# A small helical binder on the bacterial sliding clamp

How can a small protein hold a surface that is partly greasy and partly acidic? This site has a helix carrying two glutamates beside small alanines, and loops where isoleucines and a leucine lie close to more acidic side chains and exposed backbone. Greasy side chains need greasy neighbours, charges need partners, and backbone polar groups need hydrogen bonds, all within a few turns of helix.

The target is DNA polymerase III subunit beta from Bacteria, the ring-shaped clamp that holds the polymerase on DNA; the chain used here may be only one domain of it. All the structures and all the binding outcomes below are computed predictions; none has been measured.

Target sequence: MGLIIESTENKKILITGTDIELQTLYGRVEFAARANGKTLEIALSTFASLEAFEAKASVITTSVPMGNLNVELEAGQAQDLDNSLMYMKAALEQEGYSVIIEE

The binder is a 78-residue minibinder made of helices.

Starting design: SKKEKFLKEARAFISFMRQVIEQAKEKGSSNLDALKQIFEQNILPFYNQDLDPEEKEEILEELEEIKKELEELIKEAQ

Folding the sequences together gives this model.
Amino acid sequence: MGLIIESTENKKILITGTDIELQTLYGRVEFAARANGKTLEIALSTFASLEAFEAKASVITTSVPMGNLNVELEAGQAQDLDNSLMYMKAALEQEGYSVIIEE
Amino acid sequence: SKKEKFLKEARAFISFMRQVIEQAKEKGSSNLDALKQIFEQNILPFYNQDLDPEEKEEILEELEEIKKELEELIKEAQ
């Protein structure tokens, strides 16, 4: 499962170091539960497409940040892939991108 | 099938690169070396695919065309 990340009127996806705009990227997340039991660490990797990811192509470096997102969870919230995707989607939407969770 | 997967993946990458190249031409973009780097970092899996040469021929020819086009754009920008 991954993220379809789309540019919007308010937030463009730019290839780093260029003025080249992309309409979409495909995102994959990895997550780790921190030892404190409360923090979910989520890392985003972005690819040109689902097909690029499946072909084992390299990540594409763009204005979409490929960094760790740290989320402090409320008691009872699961530290799993589904929540990791939802938190990353929300964070990217806060930045102004349009994001859909897809396979 | 392994061939169908290869064609789908390769054509998606080719389409992506051609879209990026067209935009670079329209904008007269600088730093075209970044685009060549993206191309070169992503093509190795397609060349190394375990398929008969005939099954890969069309795709590898298209990748070579993209490579030449990028090299010419970079030369023209110098």

In the starting model, helix 1 of the binder runs along the target's acidic helix. Binder Lys8, Glu9 and Ala12 lie near target Glu51, with Glu9 also close to the like-charged Glu54. Binder Phe16 covers target Leu22 and Ala48. Further along, binder Val20, Gln23 and Lys27 meet the loop from Ile15 to Glu21. Helix 2 adds Leu35 and Ile38 against target isoleucines, and Asn42 beside target Ala57 and Ser58.

## K27R/N42R

What happens when Lys27, near the end of helix 1, and Asn42, in helix 2, both become arginine?

The candidate is much less likely to bind, by the model, so neither mutation is kept. In the starting design, Lys27 hydrogen-bonds to the backbone of target Asp19 and forms a salt bridge with target Glu21, while Asn42 touches target Ala57 and hydrogen-bonds to the backbone of Ser58. The variant has no reliable predicted placement, so its new contacts can't be read. Arg27 keeps the positive charge; Arg42 brings a new one beside an alanine, which may be the harder change to absorb, though the pair was only tried together.

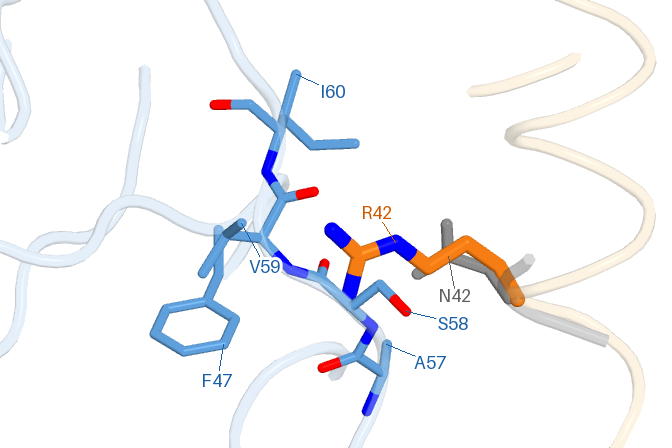
N42R, modelled on the earlier design's pose, with the old side chain in gray, the new one in orange and target residues including Ala57, Ser58 and Ile60 in blue. In every panel, a dashed line is a polar contact in that particular model; some don't hold up in repeat predictions, and the text doesn't count them.

## K5S/F16R

Lys5 sits near the start of helix 1 and Phe16 at its middle. Can they become serine and arginine?

This pair is predicted to destabilize the complex severely, and the best design so far remains the starting one. Lys5 had only a marginal contact with target Glu54, whereas Phe16 lay against target Leu22 and Ala48. Again the model finds no dependable pose. A likely reason is that arginine puts a charge where the target offers greasy surface.

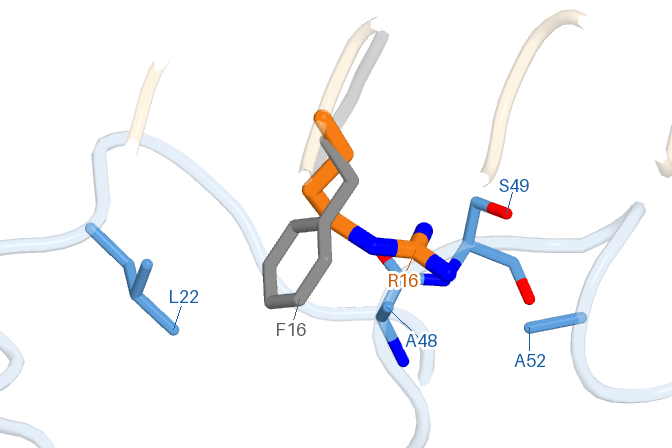
F16R, modelled on the earlier design's pose, near target Leu22, Ala48, Ser49 and Ala52.

## F16M/I38L

Would greasy replacements do at two greasy positions, with methionine at 16 and leucine at 38 in helix 2?

By the model, the candidate is less likely to bind, a plain loss rather than a collapse, and it is set aside. Met16 still touches target Leu22 and Ala48, and Leu38 still touches target Ile15 and Ile60, just as Phe16 and Ile38 did. The differences lie nearby: binder Glu9, Ala12 and Val20 each lose a contact, while Pro45 gains one with target Ala55. Perhaps methionine, lacking the aromatic ring, holds the helix less well in place, but the pair leaves that open.

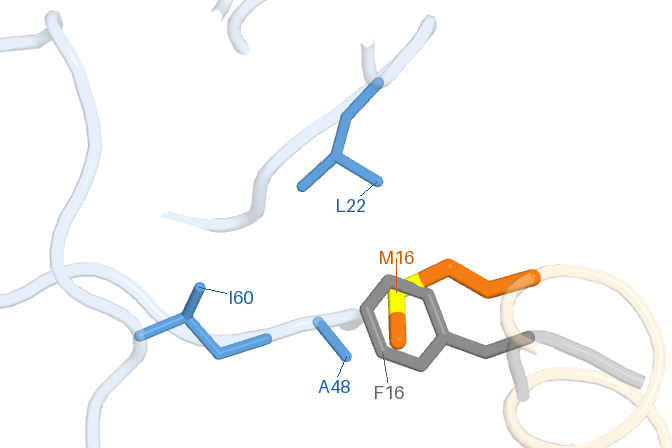
F16M beside target Leu22, Ala48 and Ile60.

## A12L/Q23M

Both of these helix 1 positions face the target. What if Ala12 becomes leucine and Gln23 methionine?

Binding is predicted to be far weaker, and neither mutation goes forward. Ala12 rests against target Glu51. Gln23 touches target Ile20 and Glu21 and hydrogen-bonds to the backbone of Glu21. With no trustworthy pose for the variant, the cause is uncertain; one candidate is the loss of glutamine's amide, which methionine cannot replace as a hydrogen-bonding group.

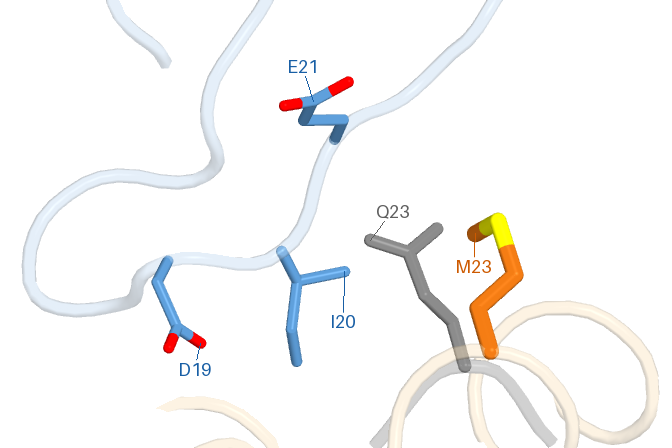
Q23M near target Asp19, Ile20 and Glu21.

## N42Q/D52S

Position 42 returns, this time with glutamine, a longer relative of asparagine. Alongside it, Asp52, in the loop after helix 2, becomes serine. Does the model favor the pair?

It does: the candidate is more likely to bind, by the model, and both mutations are carried forward. Gln42 keeps the hydrogen bond to the backbone of target Ser58 and adds one to that serine's side chain, though it gives up Asn42's contact with target Ala57. Position 52 has no lasting contact before or after. Around them, Phe16 reaches target Ile60 and Pro45 reaches Ala55 and Ala57, while Val20 and Ile38 lose contacts with Ile15 and Ile38 also loses Ile60. The longer neutral amide may suit Ser58 better, but D52S could also contribute.

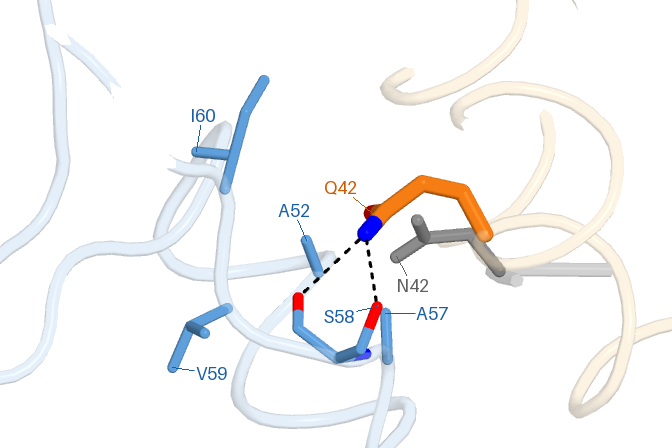
N42Q near target residues including Ala57, Ser58 and Ile60.

## K8R/Q49F

What do arginine at position 8, early in helix 1, and phenylalanine at 49, in the loop after helix 2, do to the new best design so far?

Together they are predicted to stabilize the complex, and both are kept. The contacts don't explain why. Lys8 lay against target Glu51; Arg8 has only a slight contact with target Glu54. Position 49 makes no lasting contact with the target as either glutamine or phenylalanine. Arginine does keep the positive charge near two glutamates, which is at least compatible with the result.

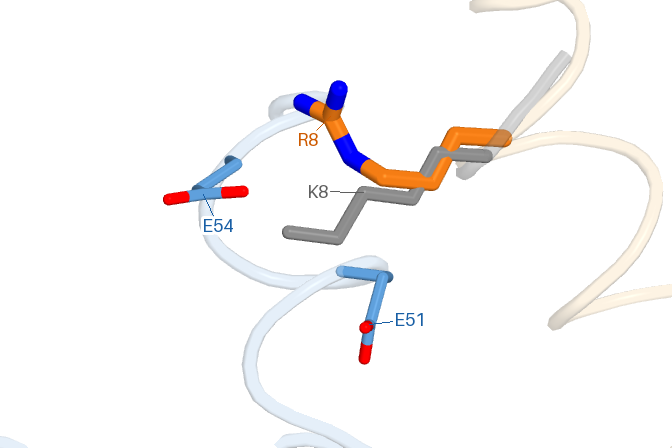
K8R near target Glu51 and Glu54.

## Q23M/S29V

Gln23 is again changed to methionine, now with Ser29, in the loop between helices 1 and 2, changed to valine. How does this polar stretch respond?

The candidate is far less likely to bind, by the model, so glutamine and serine stay. Gln23 had its hydrogen bond to the backbone of target Glu21, and Ser29 had one to target Asp19. No pose of the variant can be relied on. Both new side chains are nonpolar and can't make those hydrogen bonds, which probably matters, although the share owed to each is unknown.

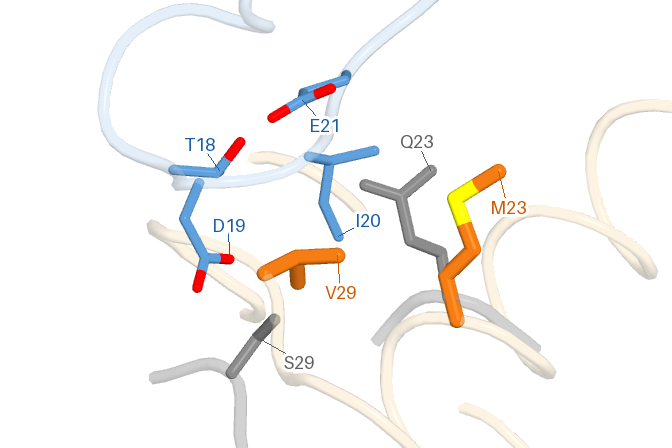
Q23M and S29V, modelled on the earlier design's pose, near target Thr18, Asp19, Ile20 and Glu21.

## V20I/K27M

Can helix 1 take a slightly larger greasy residue at 20 while Lys27 gives up its charge for methionine?

The model predicts a large loss of binding, and the best design so far is unchanged. Ile20 of the binder touches target Ile20, as Val20 did, and adds Leu22. Met27, however, only rests against target Asp19, where Lys27 had hydrogen-bonded to that residue's backbone and paired with Glu21. Losing a positive charge among acidic residues is the likelier cause, but V20I was not tried without it.

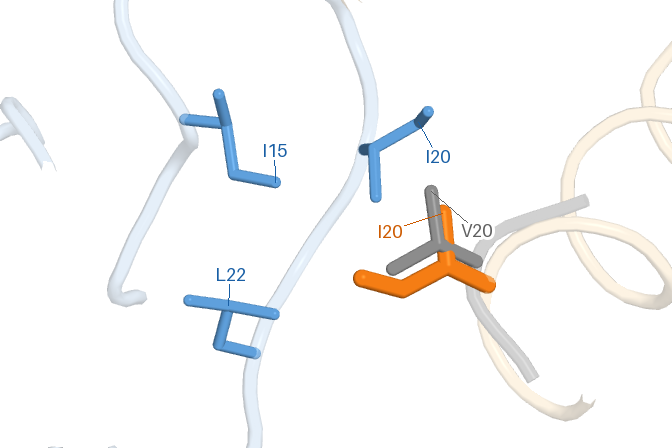
V20I near target Ile15, Ile20 and Leu22.

## F16N/I38L

Phe16 now becomes asparagine, and I38L is tried again beside it. Is a small polar side chain acceptable at the middle of helix 1?

This candidate is predicted to bind much worse, and neither mutation is adopted. Phe16 had been touching target Leu22, Ala48 and Ile60, and Ile38 had been touching Ile15. The variant yields no pose worth reading. Asparagine is polar and smaller than phenylalanine, so it probably covers that greasy patch poorly; any part played by Leu38 can't be separated.

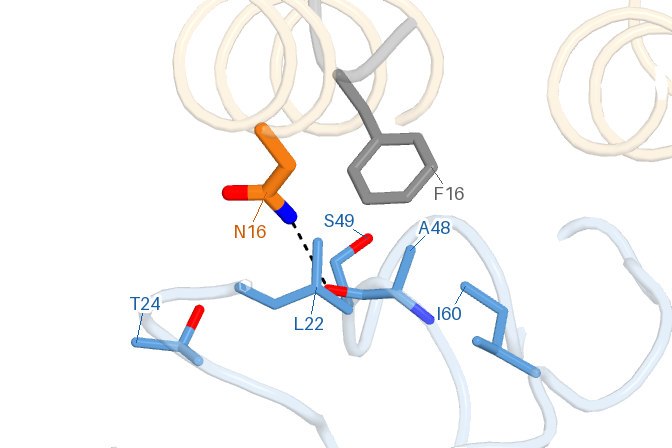
F16N near target residues including Leu22, Ala48 and Ile60.

## L35Y/Q41M

Two helix 2 positions change: Leu35 to tyrosine and Gln41 to methionine. Does the extra bulk help?

No; the pair is predicted to destabilize the complex strongly and is dropped. Leu35 lay against target Ile20, while Gln41 only grazed target Ser58. The model gives no reliable arrangement for the replacements. Tyrosine is larger than leucine and carries a polar hydroxyl, so it may fit badly against Ile20, but this remains a guess.

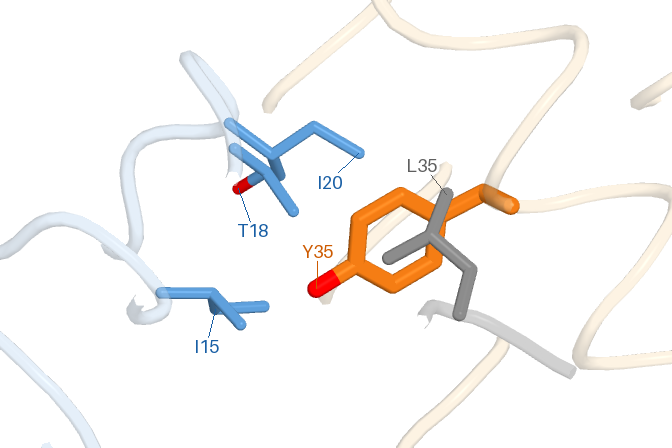
L35Y near target Ile15, Thr18 and Ile20.

## E9L/A34I

What if two positions turn greasier, with leucine for Glu9 in helix 1 and isoleucine for Ala34 in helix 2?

The candidate is more likely to bind, by the model, and both mutations join the best design so far. Glu9 had touched target Glu54 and Ala55 with its negative charge close to that of Glu54. Leu9 touches both and also Glu51. Ile34 settles against target Gly17 and Thr18, where Ala34 had made little contact. Gln42 also gains a hydrogen bond to the side chain of target Ser58. Removing the clash of like charges plausibly helps, with Ile34 a possible partner in the gain.

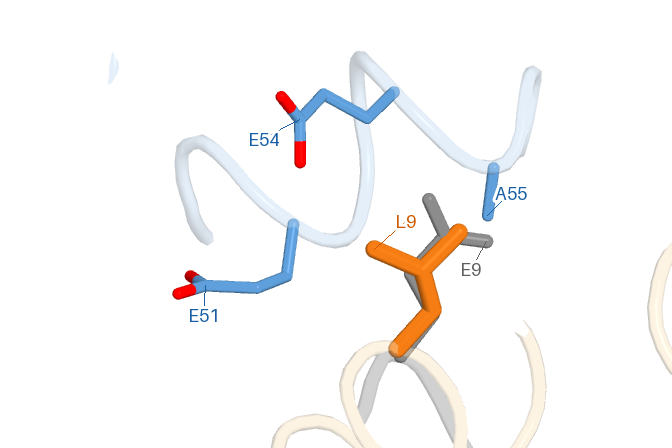
E9L near target Glu51, Glu54 and Ala55.

## F16S/Q41K

Serine now takes the place of Phe16, and lysine that of Gln41. Can the improved design absorb this?

It can't, by the model: predicted binding falls sharply, and both original residues remain. Phe16 covered target Leu22 and Ala48; Gln41 had only a light contact with Ser58. No dependable pose emerges for the variant. Serine is small and polar, a poor substitute for a large greasy ring, which is the simplest reading, though Lys41 may add to the damage.

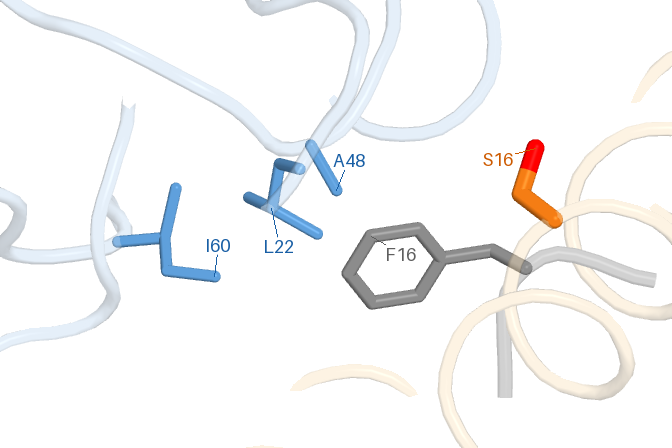
F16S near target Leu22, Ala48 and Ile60.

## K5R/I59V

Arginine replaces Lys5 near the start of helix 1, and valine replaces Ile59 in helix 3. Does either end of the binder matter here?

The model sees essentially no difference, and the mutations are not carried forward. Arg5 gains a hydrogen bond to the backbone of target Glu54, where Lys5 had no lasting contact. Position 59 stays clear of the target throughout. The new hydrogen bond brings no predicted benefit, perhaps because it sits at the edge of the interface.

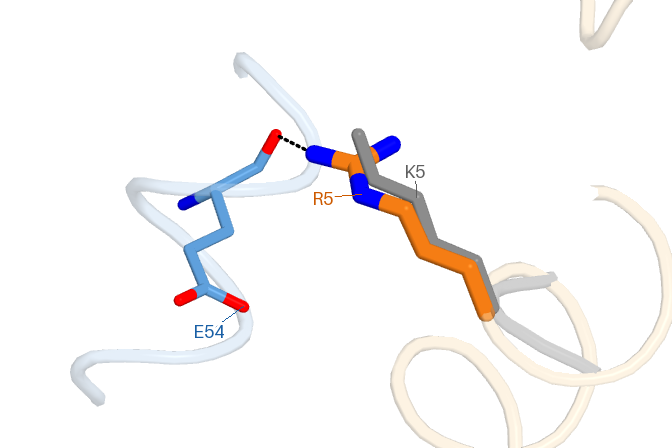
K5R near target Glu54.

## L9Y/F16Y

How do tyrosines perform at 9 and 16, both on the target-facing side of helix 1?

Very poorly: the candidate is predicted to be much weaker, and Leu9 and Phe16 stay. Tyr9 touches target Glu51 and Ala55 but no longer Glu54. Tyr16 keeps Phe16's contacts with Leu22 and Ala48. Elsewhere, binder Arg8 loses a salt bridge with target Glu54, Ala12 loses Glu51, and Gln42 loses its hydrogen bond to the Ser58 side chain, against small gains by Ile38 and Gln42. Tyrosine's added bulk or polarity may disturb the fit, but neither position can be blamed alone.

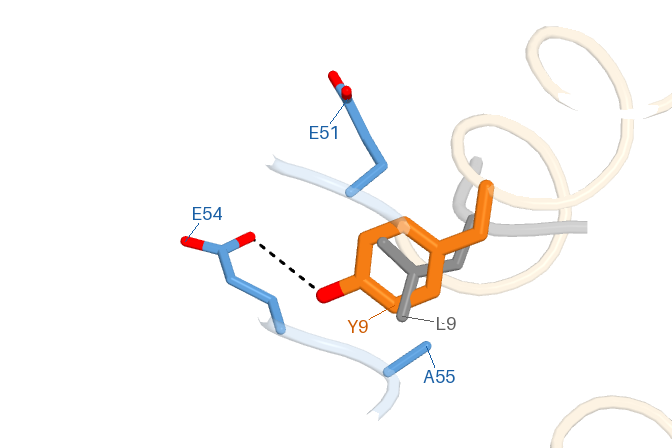
L9Y near target Glu51, Glu54 and Ala55.

## A12Y/I34Y

Tyrosine is tried at two other places, Ala12 in helix 1 and Ile34 in helix 2. Does a large ring find room there?

The model predicts a severe loss, so both mutations are rejected. Tyr12 touches target Ser49 as well as Glu51, more than Ala12 did. Tyr34 fares differently, with only faint contact with target Thr16 and Thr18 where Ile34 had sat against Gly17 and Thr18. The rings are probably too large for one or both places.

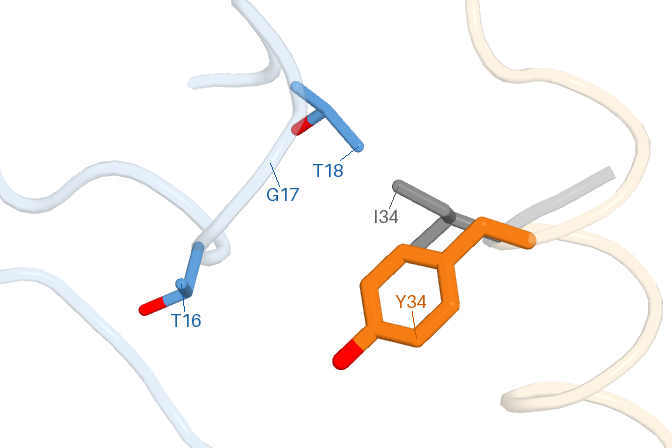
I34Y near target Thr16, Gly17 and Thr18.

## A24K/P45V

Finally, Ala24 in helix 1 becomes lysine and Pro45 in helix 2 becomes valine. What does the model make of a new charge and a lost proline?

The candidate is much less likely to bind, by the model, and neither mutation is taken up. Lys24 does form a salt bridge with target Asp19, but the whole binder sits differently, and Val45 touches target Glu51 instead of Ala55 and Ala57. Losing proline's rigid shape may contribute to the shift; the pair doesn't settle it.

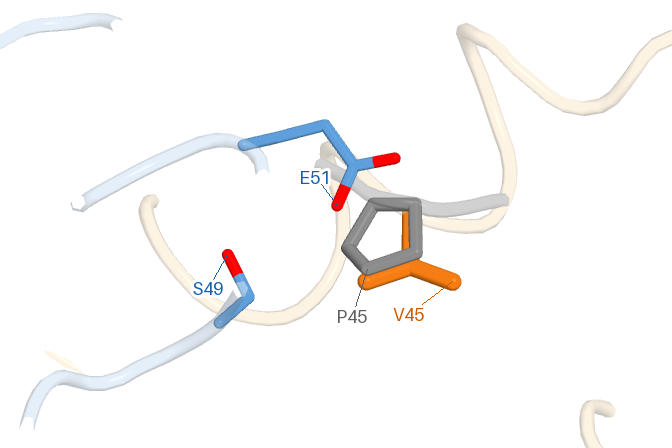
P45V, with the old binder laid onto the new pose, near target Ser49 and Glu51.

## The best design overall

The overall best is the design reached with E9L/A34I. It differs from the start by K8R, E9L, A34I, N42Q, Q49F and D52S, and is predicted to bind far better.

Final design: SKKEKFLRLARAFISFMRQVIEQAKEKGSSNLDILKQIFEQQILPFYNFDLSPEEKEEILEELEEIKKELEELIKEAQ

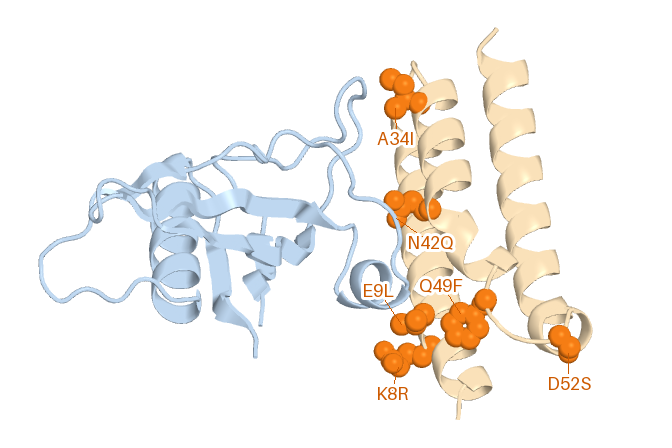
The whole final complex, with the target in pale blue, the binder in pale orange and the side chains that differ from the start as orange spheres.

## What this target wants from a binder

The predictions favor a large, greasy aromatic residue at binder position 16, against target Leu22 and Ala48. Phenylalanine outlasted arginine, methionine, asparagine, serine and tyrosine, though each came with a second mutation.

Near target Glu51 and Glu54, they favor positive charge at position 8 and a greasy side chain without negative charge at 9, where leucine appeared in a gain and tyrosine in a loss. Position 12 is best left small: leucine and tyrosine both came with large losses.

Along the target's loop from Gly17 to Glu21, polar partners look valuable. Gln23 and Ser29 supply hydrogen bonds, and Lys27 adds charge; every pair that replaced any of them fell sharply, even the one that kept a positive charge with Arg27. Leu35 and Ile34 supply modest greasy contacts nearby, and tyrosine appeared only in losing pairs at both.

At position 42, a neutral amide suits target Ser58, with glutamine preferred and arginine best avoided. Pro45 is worth keeping beside target Ala55 and Ala57.

The broad advice is to match greasy with greasy, answer the acidic residues with positive charge or hydrogen bonds, and be wary of bulk where the fit is close. An added contact is not enough by itself: Arg5, Tyr12 and Lys24 each gained one without a predicted improvement. Because mutations came in pairs, these remain preferences to test singly, not settled rules.